Biochemist: An exposed valine sits in the middle of this site, on a copper resistance CopC family protein from Robiginitomaculaceae. The target sequence, possibly a single domain, is: MKRSVLKLTLGAFLMASLLAPTAMAHTKVQSATLEDGGVYQTMPDVFDLVFAQKVGLATFSLKDSEGKAVVVDFTPSKSREAKFSIPMPELKSGLYEMTWRAVSKDGHVVKGSLSFTVQ

The starting minibinder, 75 residues long, is: DEEEEILAAIRKYYEENPEEFARRFPDADDPDRPGEAFEVFLVKFLNLWEKNGEELVRIYREGGPEALVEFVAAQ

Predicted starting complex, target first:
């Protein structure tokens, strides 16, 4: 049985603390307004993305189920912050994927994504 | 792949020339910590790469790490 030793769930609070001390170079999302795999009837006006450490948020994109980019009012951060608030556009019912890239301390690039459904 | 090659070259250039990054990225919070200037560079580079990575590759191939750093700093 092939098994990921640990799945990193972006935007989720699923603890991997028993294994986390050995992944020192990673900066993880501490919390997010939406959860990976979440199903939502209504969308928040703002998506909050919180990292465990301060980072520079470089890219943020949102795609619909056809892979088409949804316009998001995002500007790369000018300084390191732990929390980013990104205005959400109006979204039709469907499946969406968010992806982002951030720069952590010491110049490491951290990628993340989450998918969600709007009903 | 080309993004990773270029970033490795820029990191080496930064390690050899940390004061050049501090000078070019004065928006970094603390000039006594040159690592923050490199982080500011990376945020800009990644964003520009998403918009037009081919241009960044061209600049790097024509003028090396120094030319690319100058270009990104001017953005």
């Amino acid at each position: 049985m092939k098994r990921s030793v640990l799945k990193l769930t972006l935007g989720a609070f699923l603890m991997a603390s028993l294994l986390a001390p050995t992944a020192m170079a990673h900066t993880k999302v501490q919390s997010a307004t939406l959860e990976d795999g979440g199903v939502y009837q209504t969308m928040p006006d703002v998506f909050d993305l919180v990292f465990a450490q301060k980072v520079g948020l470089a890219t943020f994109s949102l795609k619909d189920s056809e892979g088409k980019a949804v316009v998001v009012d995002f500007t790369p951060s000018k300084s390191r912050e732990a929390k980013f608030s990104i205005p959400m556009p109006e979204l039709k019912s469907g499946l969406y994927e968010m992806t982002w890239r951030a720069v952590s301390k010491d110049g490491h690039v951290v990628k993340g994504s989450l998918s969600f459904t709007v009903q | 792949d080309e993004e990773e090659e270029i970033l490795a070259a820029i990191r080496k250039y930064y390690e050899e020339n940390p004061e050049e990054f501090a000078r070019r990225f004065p928006d970094a919070d603390d000039p006594d910590r040159p690592g923050e200037a490199f982080e500011v560079f990376l945020v800009k580079f990644l964003n520009l790469w998403e918009k037009n990575g081919e241009e960044l590759v061209r600049i790097y191939r024509e003028g090396g790490p120094e030319a690319l750093v100058e270009f990104v700093a001017a953005q």

How does it meet that valine?

Structural biologist: The valine is target V103, on a strand, and binder helix 3 covers it with E39, L42 and V43. All the structures and outcomes here come from computational prediction, and none is measured. Each round is compared with the parent, the best design up to that point.

Biochemist: The first round combines E39R, V43S and L46A. Binder E39 forms a salt bridge with target R80, touches V103 and hydrogen-bonds to the D106 backbone. V43 rests on target G56, A58 and V103, and L46 on A58 and V109. What happens?

Structural biologist: The variant is predicted to bind far worse, with no reliable placement on the target. Putting a positive charge beside R80 and removing nonpolar surface could both hurt, but their effects can't be separated.

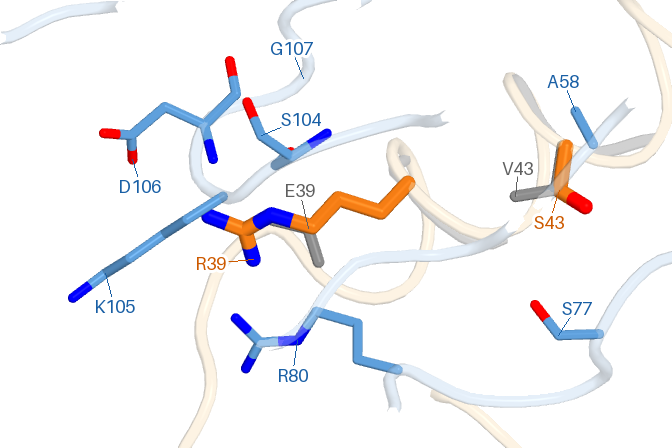
E39R and V43S are laid onto the parent's pose near target A58, R80 and D106, with old side chains gray, new ones orange and target residues blue. Only one of the repeated predictions is pictured each time, with dashes for its possible hydrogen bonds; the discussion ignores those that don't recur across predictions.

Biochemist: What about L46F alone, replacing the leucine against target A58 and V109?

Structural biologist: Predicted binding is far worse, and the complex is too uncertain to read. That patch probably lacks room for a rigid ring.

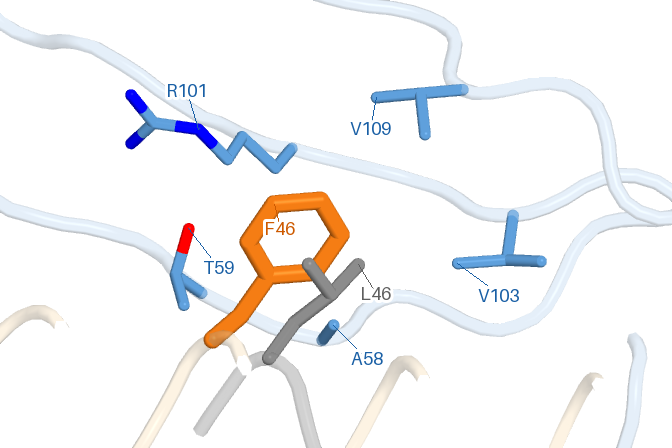
L46F is shown with target A58, T59, R101, V103 and V109.

Biochemist: Next come D29M, F38G and E39G. Binder D29 is in a loop with no lasting target contact, F38 lies against target G107, and E39 pairs with R80.

Structural biologist: This one is predicted to bind worse. M29 reaches target S79 and R80, but neither glycine holds a contact. The binder shifts, and its R11 and L42 lose G107. Glycines may both strip the interface and loosen helix 3.

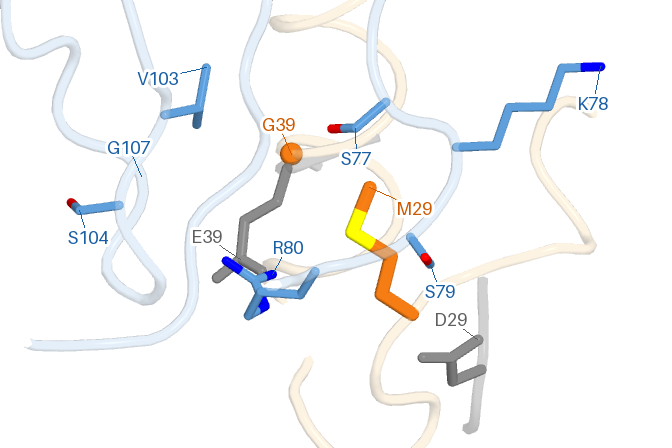
E39G and D29M appear with target S79, R80, V103 and G107.

Biochemist: V43W puts a large ring where the valine meets target G56, A58 and V103. How does it fare?

Structural biologist: It is predicted to bind worse. The tryptophan keeps A58, extends to target P76, S77 and K78, and hydrogen-bonds to the S77 backbone. Contacts with target H108 and R101 appear elsewhere. I suspect these gains don't repay leaving G56 and V103.

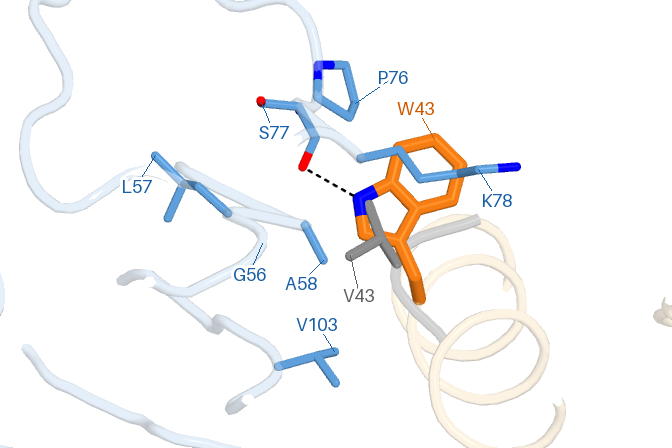
V43W is shown among target G56, A58, P76, S77, K78 and V103.

Biochemist: And V43M, a flexible side chain on the same patch?

Structural biologist: Predicted binding is essentially unchanged, so the parent stays. Methionine keeps the valine's partners and adds target L57. Binder R33 gains target S79 and L46 gains R101, while N47 loses its hydrogen bond to the A58 backbone. The gains and the loss may cancel.

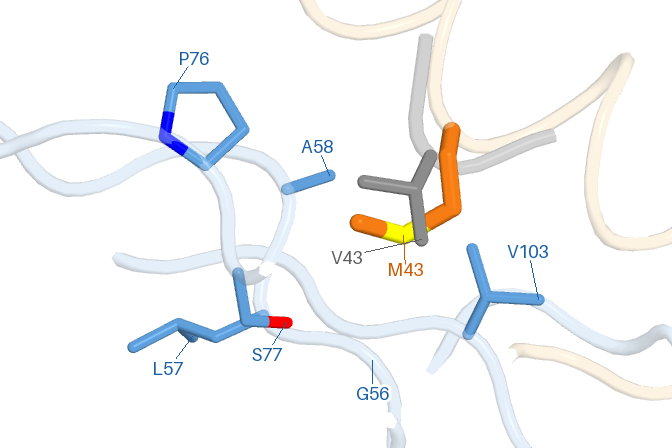
V43M sits beside target G56, L57, A58 and V103.

Biochemist: Then E36A, F38M and L46I, all in helix 3. E36 only grazes target R80, F38 touches G107, and L46 covers A58 and V109.

Structural biologist: Together they are predicted to bind far worse, and no dependable pose emerges. Isoleucine branches closer to the backbone and may fit poorly where leucine does, though the other substitutions could be responsible.

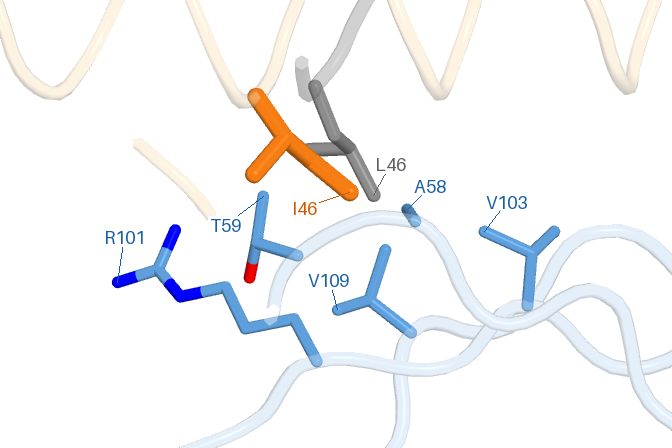
L46I is drawn with target A58, T59 and V109.

Biochemist: What of R11G with N47S? Binder R11, in helix 1, hydrogen-bonds to the target's G107 backbone. N47 does the same with A58 and also touches P76.

Structural biologist: The pair is predicted to bind worse. S47 still touches P76, but both hydrogen bonds disappear. Either loss could matter, since such bonds need side chains with enough reach.

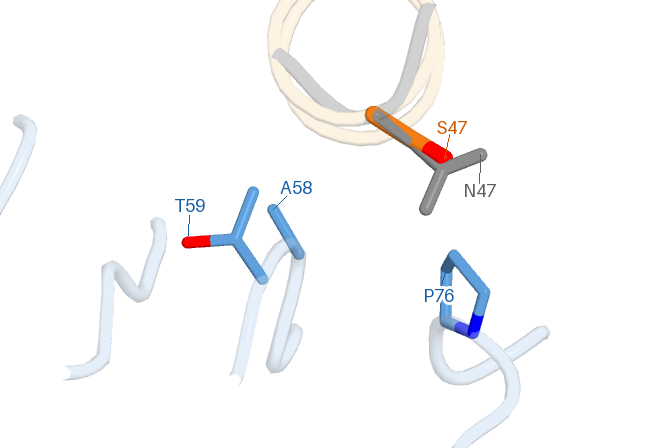
N47S is shown near target A58, T59 and P76, with the parent laid onto the new pose.

Biochemist: V43Y returns to the valine over target G56, A58 and V103. What does tyrosine do?

Structural biologist: It is predicted to bind far worse. It touches target G56, L57, A58 and P76 and hydrogen-bonds to the P76 and S77 backbones. Binder E4 also pairs with target K111, and L46 meets R101. Like tryptophan, it gives up V103, a plausible cost, but the contacts don't explain why it suffers more.

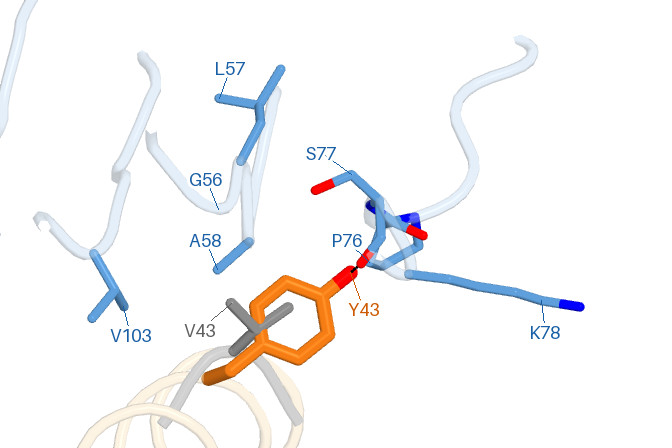
V43Y appears among target G56, L57, A58, P76, S77 and V103.

Biochemist: Now R11Y, L46Y and N47M. These replace the hydrogen-bond partners of the target's G107 and A58 backbones, plus the leucine on A58 and V109.

Structural biologist: Far worse binding is predicted, with no trustworthy arrangement to inspect. That fits the earlier trouble with a ring at binder position 46, although replacing the polar side chains may contribute.

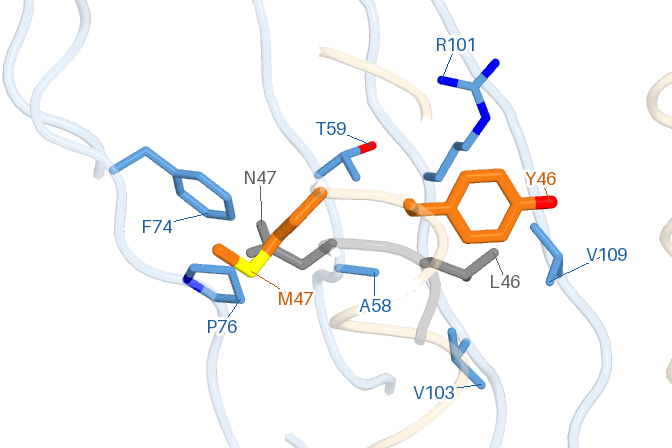
L46Y and N47M are shown with target A58, F74, P76 and V109.

Biochemist: How about E3D with L42N? Binder E3, in helix 1, forms a salt bridge with target R101, and L42 lies over V103 and G107.

Structural biologist: They are predicted to bind far worse, and the binder's position is unresolved. Aspartate has a shorter reach, and asparagine brings a polar amide to a nonpolar contact. Either might be the cause.

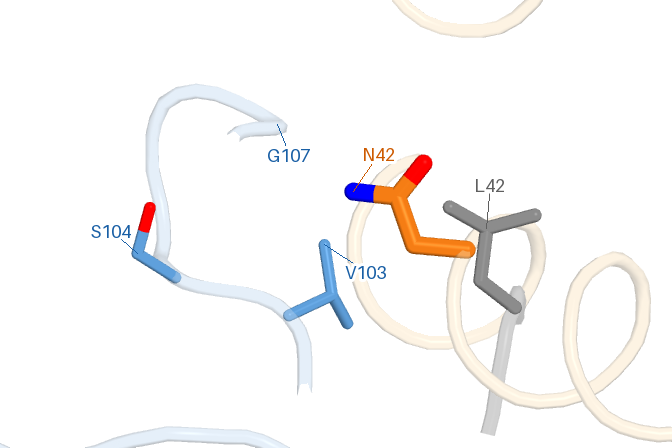
L42N is drawn beside target V103, S104 and G107.

Biochemist: V43G removes the side chain facing target G56, A58 and V103. What follows?

Structural biologist: Predicted binding is far worse. Glycine only brushes A58 and V103, the pose moves, and binder L42 loses target G107 while L46 picks up R101. This position seems to need some nonpolar bulk, and glycine may also weaken the helix.

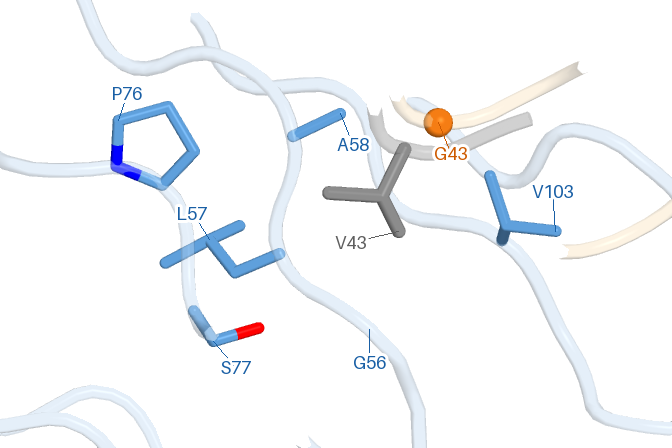
V43G is shown facing target G56, A58 and V103.

Biochemist: Take P18E, E36N and V43P. Binder P18, in helix 2, has no persistent target contact, E36 skims target R80, and V43 occupies that same patch.

Structural biologist: This combination is predicted to bind far worse and yields no credible complex. Proline inside helix 3 is my main suspect, because it interrupts backbone hydrogen bonding, but it isn't tested alone.

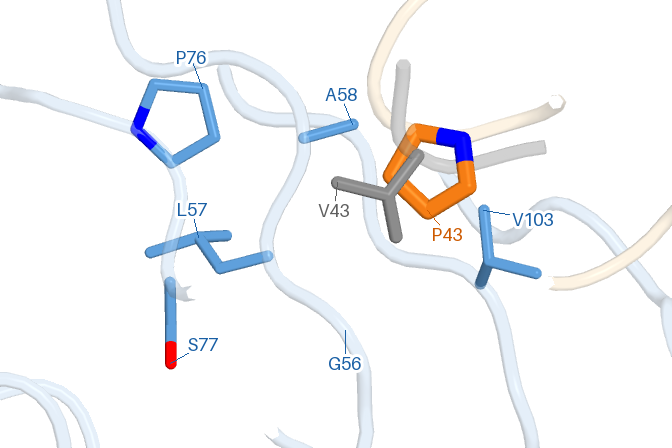
V43P appears with target G56, A58, P76 and V103.

Biochemist: Next are E39V, V57I and I59V. Binder E39 contacts target R80, V103 and the D106 backbone. Binder V57 and I59, in helix 4, make no regular contact with the target.

Structural biologist: The variant is predicted to bind better and becomes the parent, carrying all three substitutions. V39 nestles against target R80, V103 and K105, while the helix 4 positions stay out of contact. Arginine and lysine have hydrocarbon stems, so nonpolar packing may be worth more here than the salt bridge. An effect from helix 4 remains possible.

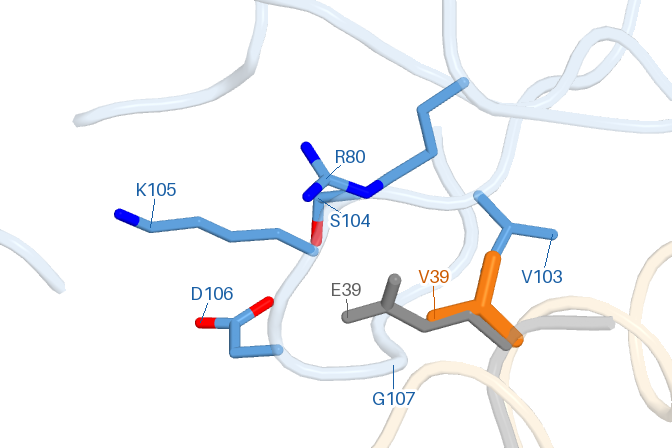
E39V is shown with target R80, V103, K105 and D106.

Biochemist: And V39W, where that valine now meets target R80, V103 and K105?

Structural biologist: Better binding is predicted, and W39 is carried forward. It keeps those partners, adds target G56, K78 and S79, and hydrogen-bonds to the backbone at V103 and S104. Binder F38 loses target G107, and V43 loses G56. The indole probably fills the space between the target's loops while its NH anchors it.

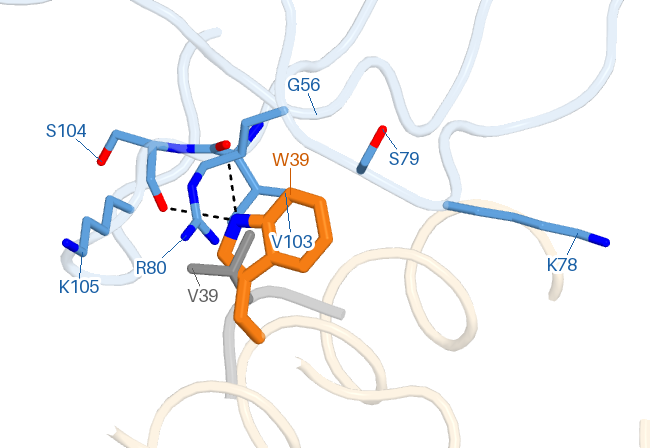
V39W is drawn among target G56, K78, S79, R80, V103, S104 and K105.

Biochemist: W39H with L42V changes that tryptophan and the leucine on target V103 and G107. What is the result?

Structural biologist: The pair is predicted to bind worse. H39 retains only R80, V103 and the bond to the S104 backbone, and V42 reaches only V103. Binder F38 regains target G107, and R11 bonds to the D106 backbone. The smaller side chains probably cover too little of the site.

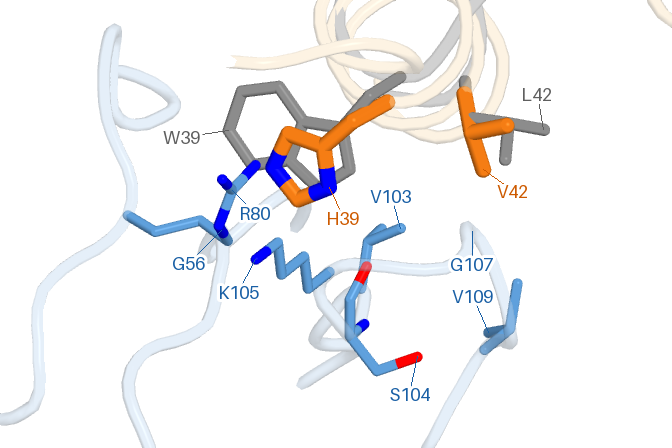
W39H and L42V appear with target R80, V103, S104 and G107.

Biochemist: Then E3R, L42F and E50R. Binder E3 pairs with target R101, L42 covers V103 and G107, and E50, in helix 3, leans on T59.

Structural biologist: Binding is predicted to be far worse, with no convincing pose. Repulsion from R101 or crowding by phenylalanine could explain it, and E50R can't be excluded.

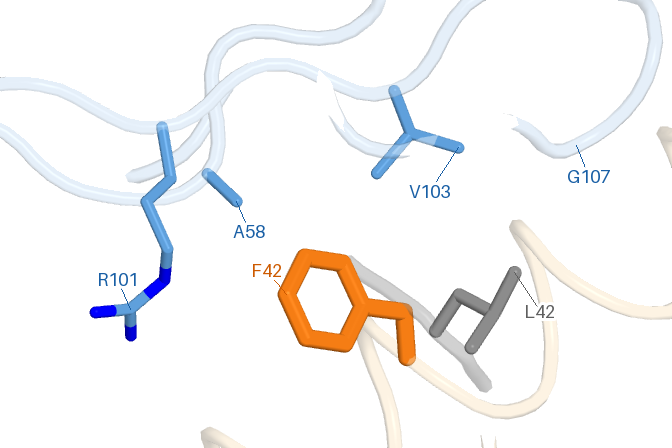
L42F is shown with target A58, R101, V103 and G107.

Biochemist: What about E3D, W39D and E50H? They alter the salt bridge to target R101, the ring between R80 and V103, and the contact with T59.

Structural biologist: That design is predicted to bind far worse, and its contacts can't be assigned. Aspartate would likely leave the tryptophan's space empty and put a charge near V103, but the blame may be shared.

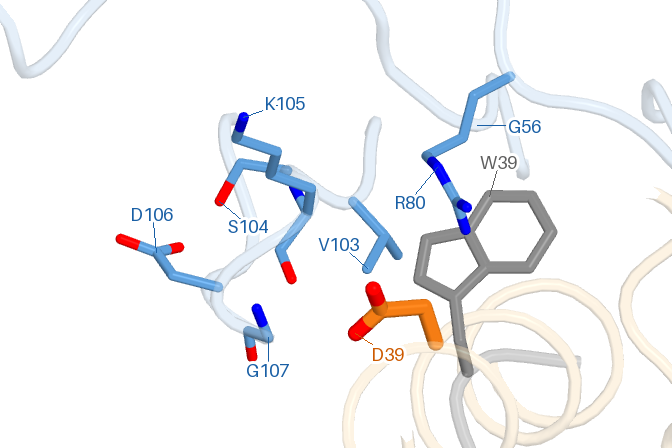
W39D is drawn near target G56, R80, V103, K105 and D106.

Biochemist: And G35K with W49Y, both in helix 3? G35 has no stable target contact, and W49 just brushes target R101.

Structural biologist: They are predicted to bind better, and both are kept. K35 lightly touches target K105 and D106, Y49 holds no contact, and W39 loses target K78. Those contacts don't explain the gain, though replacing glycine might steady the helix.

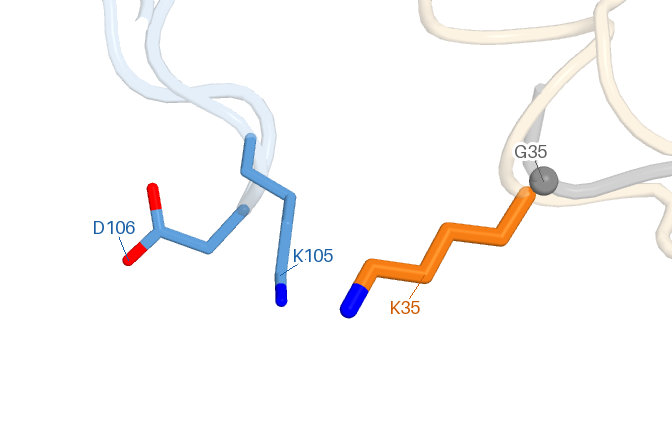
G35K is shown beside target K105 and D106.

Biochemist: Which design comes out best overall?

Structural biologist: That one, which is predicted to bind far better than the start and has a confidently modelled interface. It carries G35K, E39W, W49Y, V57I and I59V, and its sequence is: DEEEEILAAIRKYYEENPEEFARRFPDADDPDRPKEAFWVFLVKFLNLYEKNGEELIRVYREGGPEALVEFVAAQ

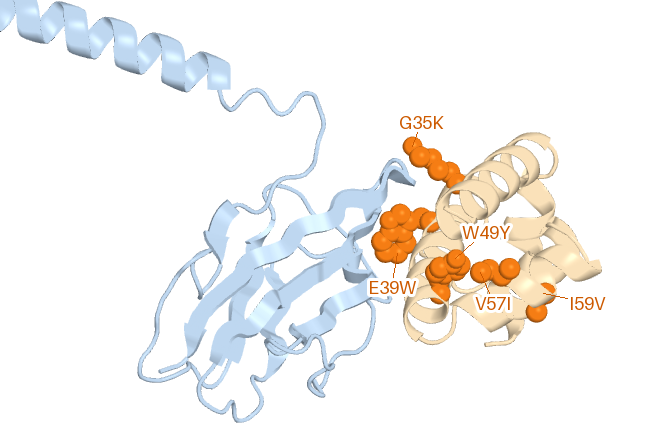
The final complex shows the target in pale blue and the binder in pale orange, with side chains that differ from the start as orange spheres.

Biochemist: So what does this target want from a binder?

Structural biologist: The predictions favor a helix with a nonpolar face over target V103, A58 and V109. Tryptophan at binder position 39 has the clearest support, packing among target R80, V103 and K105 while bonding to the backbone. Beside it, they favor leucines at 42 and 46 and valine at 43, where methionine does about as well.

Around that core, binder R11 and N47 hydrogen-bond to the target's G107 and A58 backbones, E3 and E36 form salt bridges with R101 and R80, and E50 rests on T59, although none is tested alone. The predictions disfavor aromatic rings at 43 and 46 and glycine at 43. Less directly, from combined substitutions, they argue against replacing L42, putting proline in helix 3, or setting positive charges opposite the target's arginines.